# Tuning a minibinder against an aspartyl protease

The target, an aspartyl protease sequence from the TACK group: MLEPLIRENDMGKTMITIKLYGPSGTAELESLVDTGVTFTKISRSLASKIGLKPKRNILTQVATGEFVSRSAGTLEGELEGVKDLIPVVIGEDHEPAVIGYTTLEILGFKVNPITEKLESTHAVEY

The starting 64-residue binder: QEELLKSLSPSAKRFLKKFKEIFKNNPSIPYYIKKPGKSSSSSNPKKMTFEESMEFFVELFLDQ

Structure prediction before any mutation:
Amino acid sequence: MLEPLIRENDMGKTMITIKLYGPSGTAELESLVDTGVTFTKISRSLASKIGLKPKRNILTQVATGEFVSRSAGTLEGELEGVKDLIPVVIGEDHEPAVIGYTTLEILGFKVNPITEKLESTHAVEY
Amino acid sequence: QEELLKSLSPSAKRFLKKFKEIFKNNPSIPYYIKKPGKSSSSSNPKKMTFEESMEFFVELFLDQ
Repeated sequence: MLEPLIRENDMGKTMITIKLYGPSGTAELESLVDTGVTFTKISRSLASKIGLKPKRNILTQVATGEFVSRSAGTLEGELEGVKDLIPVVIGEDHEPAVIGYTTLEILGFKVNPITEKLESTHAVEY
Repeated sequence: QEELLKSLSPSAKRFLKKFKEIFKNNPSIPYYIKKPGKSSSSSNPKKMTFEESMEFFVELFLDQ
């Protein structure tokens, strides 16, 4: 028998904590980053807790190829001291949260593919 | 719509500027809208164009 390798337990390699600011409160979300995902997905219960008021729906395609309607909204997100409005979609409470690449790009970060750590993409010129 | 763009808040304008750059670099958008009822037997939802995505996010930010 081969000993277990990390490949099947290795969901994502980059975890971050982003602070979310809603009309009814704030929350910290610890979540995997998936640069193959366009929009950050938060749980329905988290959205409700911070008062996110989804006004529109968007149809998304999940990994199985099925199309799923998800509520979409915006809220302020803060990562490493950078705060700006980010788009989010709402998933079911049993679905894992995920930080999508548009959130990283809006806030000015990327995942280094070698170190698997966040890096700022903004060069501060003095 | 140009008139909608004029009514946006400064933060919404900033987001849409960044969004425009993001989608210029990633022209294949994975989100779809349902087509109104026609040709539904073939059943594939239409992908959002860049303009449709812009309109969608303009409306999201106006609903702030």

The site spans a target strand around Ile58 and Leu59, a loop bearing Thr38 and Phe39, strands carrying Thr74 and Asp84 to Pro87, and a helix from Tyr101 to Ile106. The binder meets it with its second and third helices, two strands and their loops.

All structures and effects here come from computer prediction, not measurement. Mutations are always in the binder, and each design is compared with the incumbent, the best so far.

## 1. What do I33V and F56Q do?

Binder Ile33 grazes target Leu59, while Phe56, in the third helix, rests on target Arg56, Ile58 and Ala72. Predicted affinity is far lower, and no reliable pose emerges. Trading a well-packed ring for a polar amide is the likelier cause, though neither mutation is tested alone.

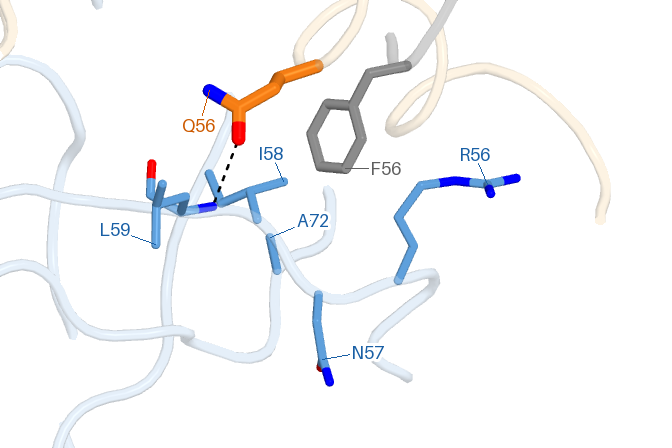
F56Q near target Arg56, Ile58 and Ala72, with the old side chain gray, the new one orange and target residues blue. The close-ups each come from a single predicted structure, whose polar contacts are dashed; some don't hold up in repeat predictions, and the text doesn't count them.

## 2. How do N26I, K34I and E59R fare?

Binder Asn26 has no steady partner, Lys34 lies against target Leu59, and Glu59 forms a salt bridge with target Arg56. The trio is predicted to impair binding, and the pose is uncertain. Facing one arginine with another may be repulsive, but the mutations cannot be separated.

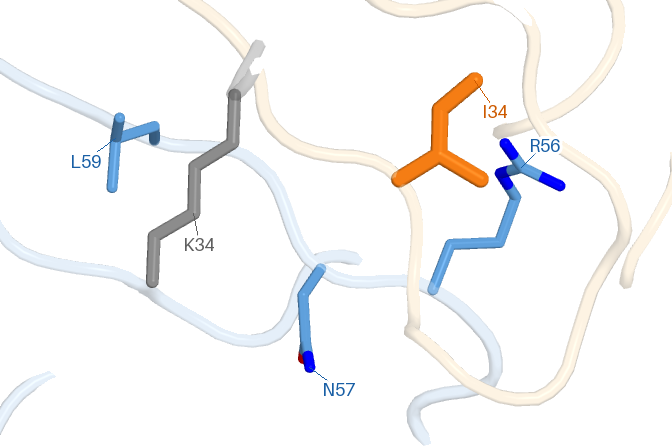
K34I laid onto the incumbent's pose, near target Arg56, Asn57 and Leu59.

## 3. What follows from L60H?

Leu60, in the binder's third helix, covers target Arg56, Ala72 and Gly73. Histidine is predicted to destabilize the complex and yields no dependable pose. A flat, polar ring probably suits this patch less than a compact aliphatic side chain.

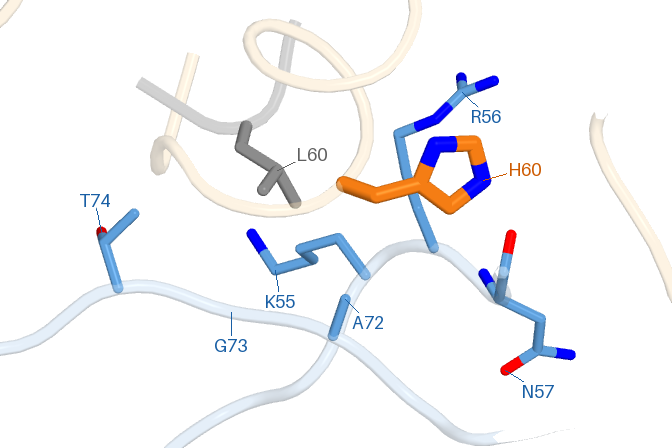
L60H laid onto the incumbent's pose, near target Arg56, Ala72 and Gly73.

## 4. What about N26L with M48A?

Both are binder loop positions: Asn26 makes no lasting contact, and Met48 touches target Ile58. Predicted affinity is about the same, so the starting design stays. The pose shifts, Leu26 reaches target Tyr101, and Ala48 loses touch. Gain and loss may cancel, or both may matter little.

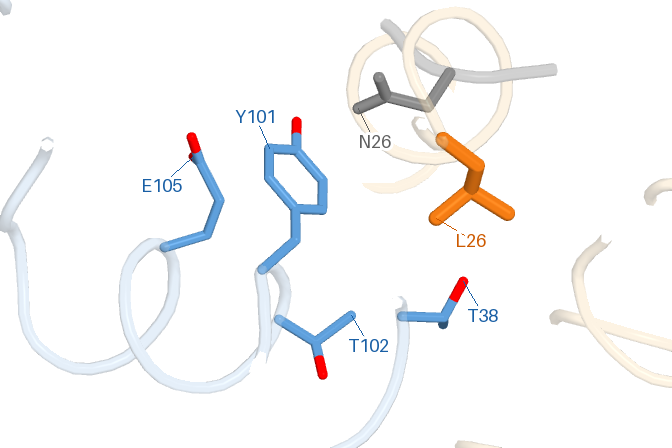
N26L near target Tyr101, Thr102 and Glu105.

## 5. Where do I22L and E59Q lead?

Ile22, in the binder's second helix, meets target Thr102 and Glu105, and Glu59 pairs with target Arg56. Predicted binding is essentially unchanged, and neither mutation is kept. Leu22 now touches target Tyr101 and Thr102, while Gln59 hydrogen-bonds to Arg56, suggesting that a neutral partner can stand in for the salt bridge.

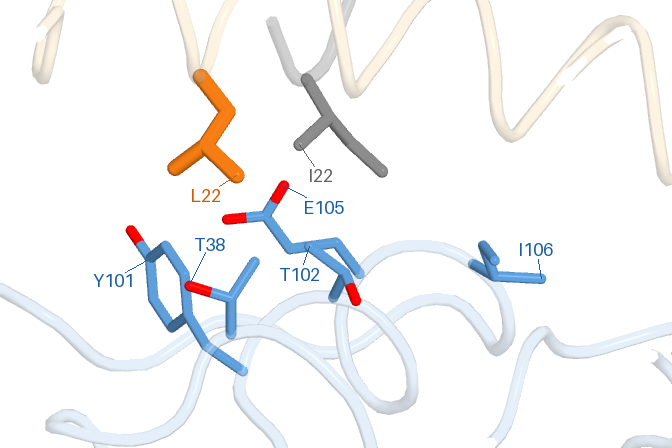
I22L near target Tyr101, Thr102 and Glu105.

## 6. What comes of S7K and P45V?

Ser7, in the binder's first helix, has no steady contact, and Pro45, in its second strand, sits on target Leu59 and Phe67. The pair is predicted to improve binding and becomes the incumbent. Lys7 stays uninvolved and Val45 keeps both partners, while binder Tyr32 gains target Thr60 and Gln64 gains target Leu85. Valine's preference for strands may help, but its share is not isolated.

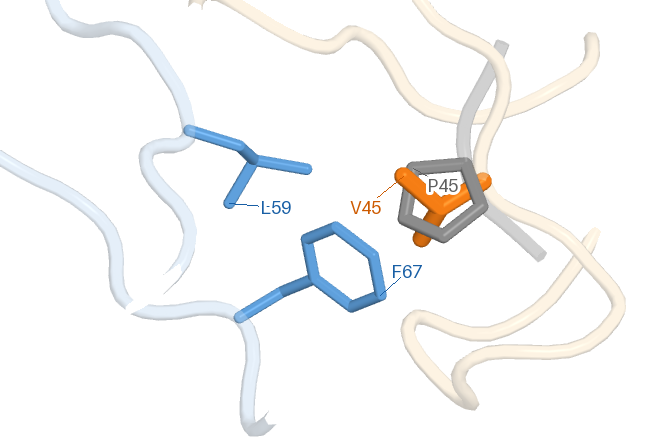
P45V beside target Leu59 and Phe67.

## 7. How does the complex respond to S28R and Q64K?

Binder Ser28 lacks a regular partner, whereas the terminal Gln64 hydrogen-bonds to target Thr74 and leans on Leu85. Predicted affinity is lower. Arg28 finds no partner either, and Lys64 retains only Leu85. The missing hydrogen bond is a plausible cause, although S28R could contribute.

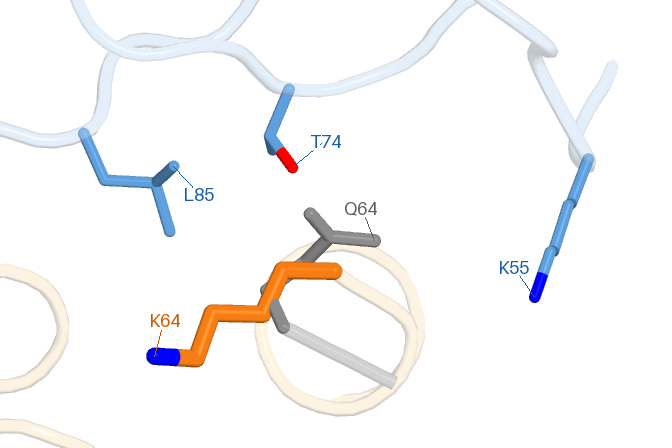
Q64K near target Lys55, Thr74 and Leu85.

## 8. What is the effect of F23L?

In the incumbent, Phe23 of the second helix spans target Thr38, Phe39 and Thr102. The mutation is predicted to impair binding. Leu23 holds none of these contacts, so the larger ring seems necessary to bridge the target's loop and helix.

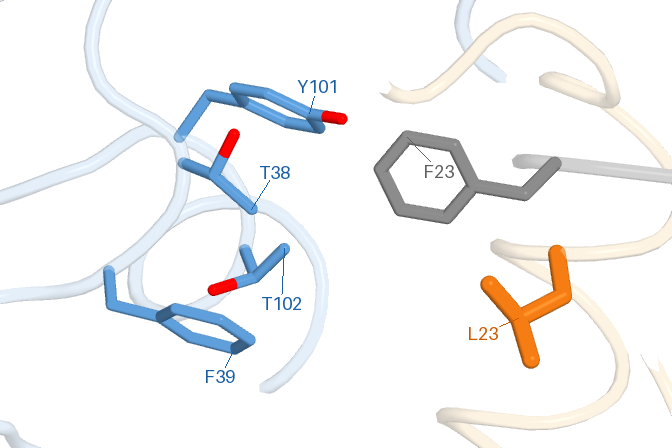
F23L near target Thr38, Phe39 and Thr102.

## 9. What does D63E change?

Asp63, near the binder's end, only brushes target Lys55. The longer acid is predicted to destabilize the complex. Glu63 is just as marginal, but neighboring Gln64 loses its hydrogen bond to target Thr74 and its contact with Leu85, so the cost may be indirect.

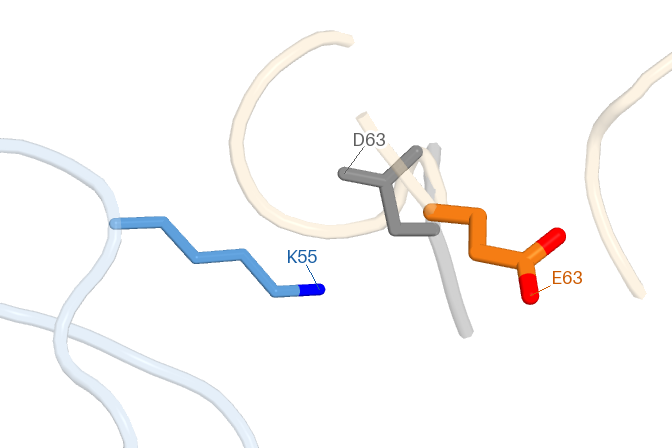
D63E near target Lys55.

## 10. What happens with S11K, F56I and E59Y?

Binder Ser11 hydrogen-bonds to target Asp84 and touches Leu85, Phe56 lies on target Arg56 and Ile58, and Glu59 pairs with Arg56. Predicted affinity is much lower, with no trustworthy pose. Three interface residues change at once, so none can be singled out, though this is the second large drop involving position 56.

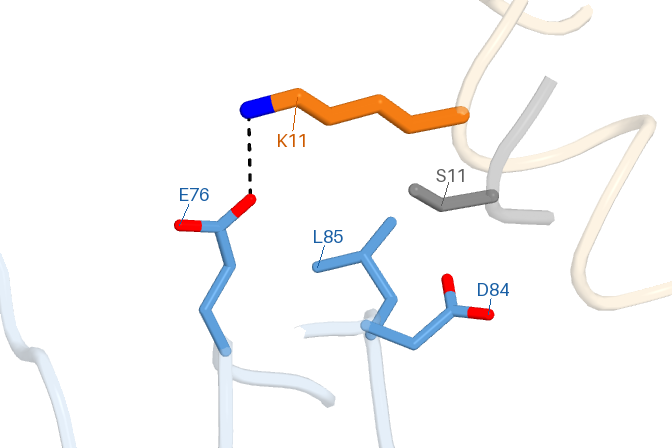
S11K near target Glu76, Asp84 and Leu85.

## 11. How does P30Q play out?

Pro30, in the loop before the binder's first strand, nestles against target Thr38 and Phe39. The mutation is predicted to impair binding severely. Gln30 makes no steady contact, and binder Phe19, Phe23 and Tyr32 each lose one. A long polar side chain may fit this turn poorly and unsettle its surroundings.

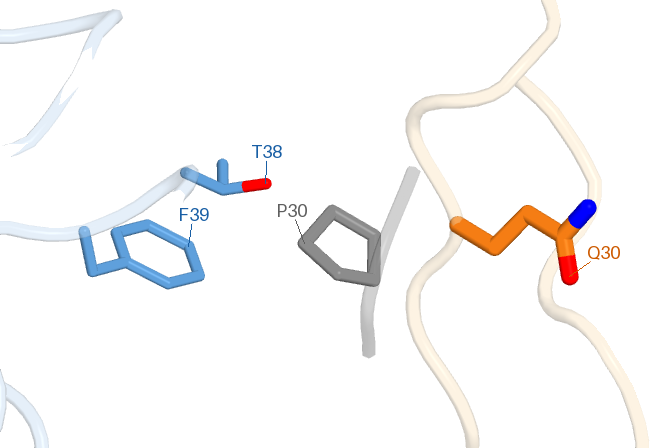
P30Q near target Thr38 and Phe39.

## 12. What do F23H and L60F bring?

Binder Phe23 contacts target Thr38, Phe39 and Thr102, and Leu60 covers target Arg56 and Ala72 to Thr74. Together the mutations are predicted to destabilize the complex. His23 swaps its packing for a hydrogen bond to target Tyr101, and Phe60 exchanges target Arg56 and Ala72 for Pro54. Either could be responsible, as both positions were sensitive when mutated alone.

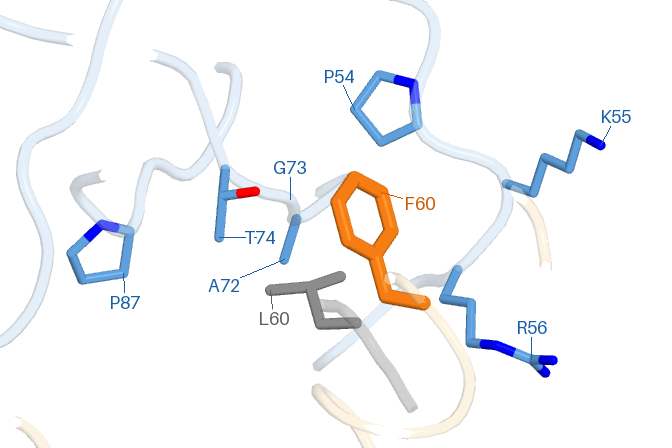
L60F near target Pro54, Gly73 and Thr74.

## 13. What results from F61L?

Phe61, in the binder's third helix, lies across target Thr74, Leu85, Ile86 and Pro87. Predicted affinity is higher, making this the new incumbent. Leu61 keeps only Thr74, but binder Phe15 gains target Thr74 and Leu85, and Arg14 settles against target Asp84. The smaller residue may give the second helix room to seat more closely.

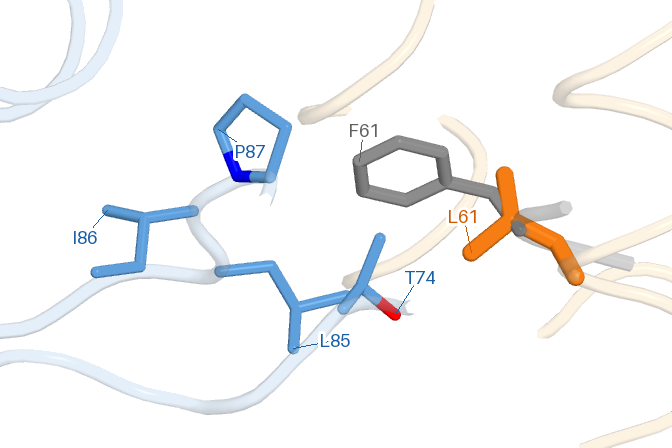
F61L near target Thr74, Leu85, Ile86 and Pro87.

## 14. How do V45A and D63G turn out?

Binder Val45 touches target Leu59 and Phe67, and Asp63 now forms a salt bridge with target Arg56. The pair is predicted to impair binding. Ala45 reaches only Phe67, Gly63 cannot make the bridge, and binder Tyr31 loses its hydrogen bond to the backbone of target Phe39. Both truncations could contribute.

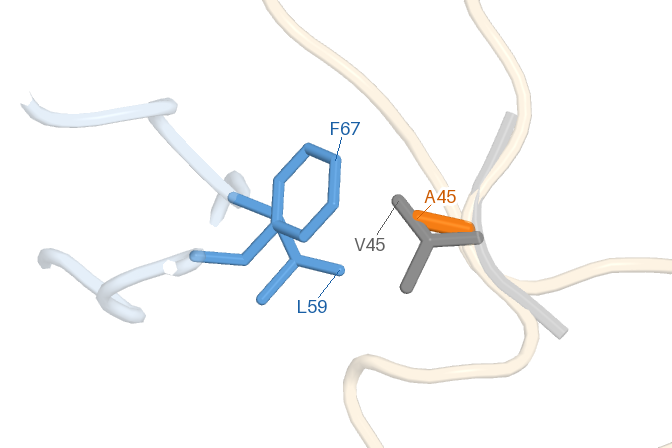
V45A beside target Leu59 and Phe67.

## 15. What about P30G, K34A and F56M?

Binder Pro30 meets target Thr38, Lys34 skims target Leu59, and Phe56 covers target Arg56 to Ile58 and Ala72. Predicted affinity barely moves, and the incumbent stands. Gly30 and Ala34 hardly touch the target, while Met56 retains Arg56 and Ala72. Flexible, nonpolar methionine may replace the ring adequately, and glycine may fit the turn where glutamine does not.

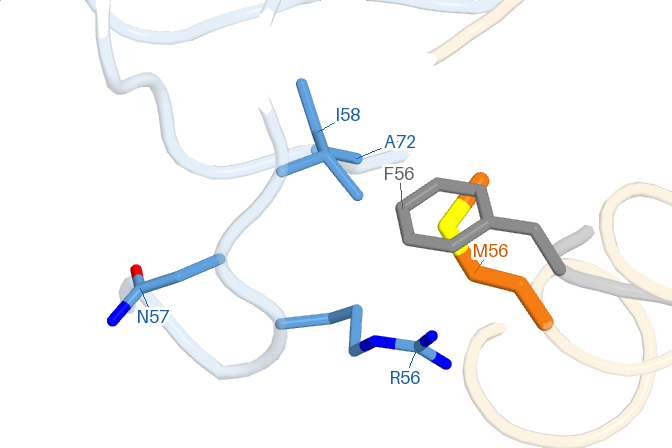
F56M near target Arg56, Asn57, Ile58 and Ala72.

## 16. What do F19Y, S41T and S42K do?

Phe19, in the binder's second helix, rests on target Phe39, while loop residues Ser41 and Ser42 have no steady partners. The trio is predicted to stabilize the complex and is kept. Tyr19 still meets Phe39, and Thr41 and Lys42 remain uninvolved, so the contacts do not explain the gain.

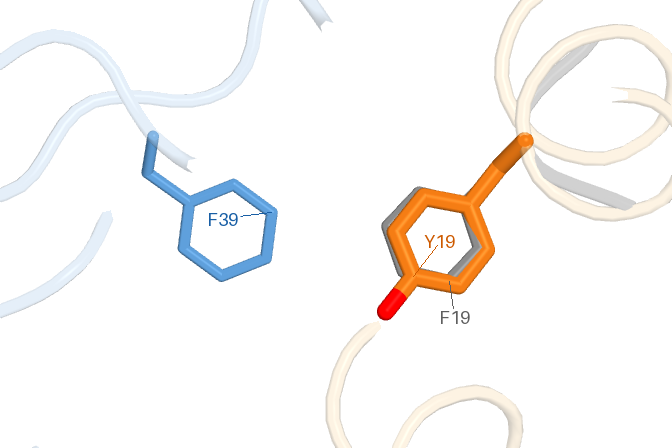
F19Y beside target Phe39.

## What does this target want from a binder?

The best design carries S7K, F19Y, S41T, S42K, P45V and F61L, and its predicted affinity is far higher than at the start: QEELLKKLSPSAKRFLKKYKEIFKNNPSIPYYIKKPGKSSTKSNVKKMTFEESMEFFVELLLDQ

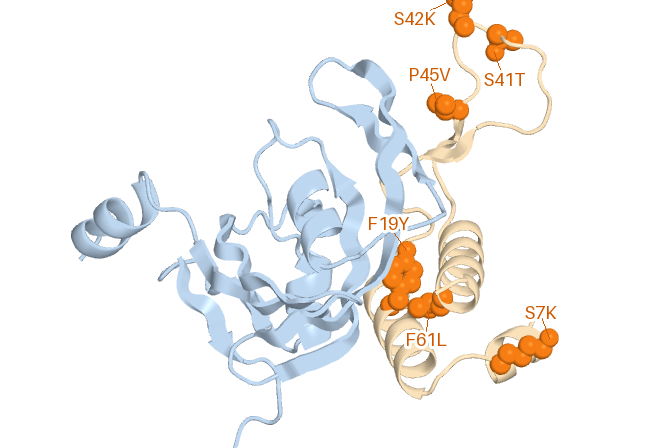
The final complex, with the target pale blue, the binder pale orange and side chains that differ from the start as orange spheres.

The predictions favor a largely nonpolar interface: binder Phe23 bridging target Thr38 and Thr102, an aromatic residue at 19 against target Phe39, and Val45 over target Leu59 and Phe67. Along the third helix they favor phenylalanine or perhaps methionine at 56, and leucine at both 60 and 61. Position 30 suits proline and may tolerate glycine.

At the edges, they favor glutamate or glutamine at 59 and aspartate at 63 facing target Arg56, with Gln64 bonding to target Thr74. Other modelled anchors go untested: binder Phe15 and Phe57 on target Pro87, Tyr31 and Tyr32 bonding to the target's backbone, and Arg14 and Lys18 pairing with target Asp84.

The clearest mutations to avoid are P30Q, F23L, L60H and D63E, each predicted to impair binding alone. Glutamine or isoleucine at 56, arginine or tyrosine at 59, and lysine at 11 or 64 are also suspect, though seen only in combinations.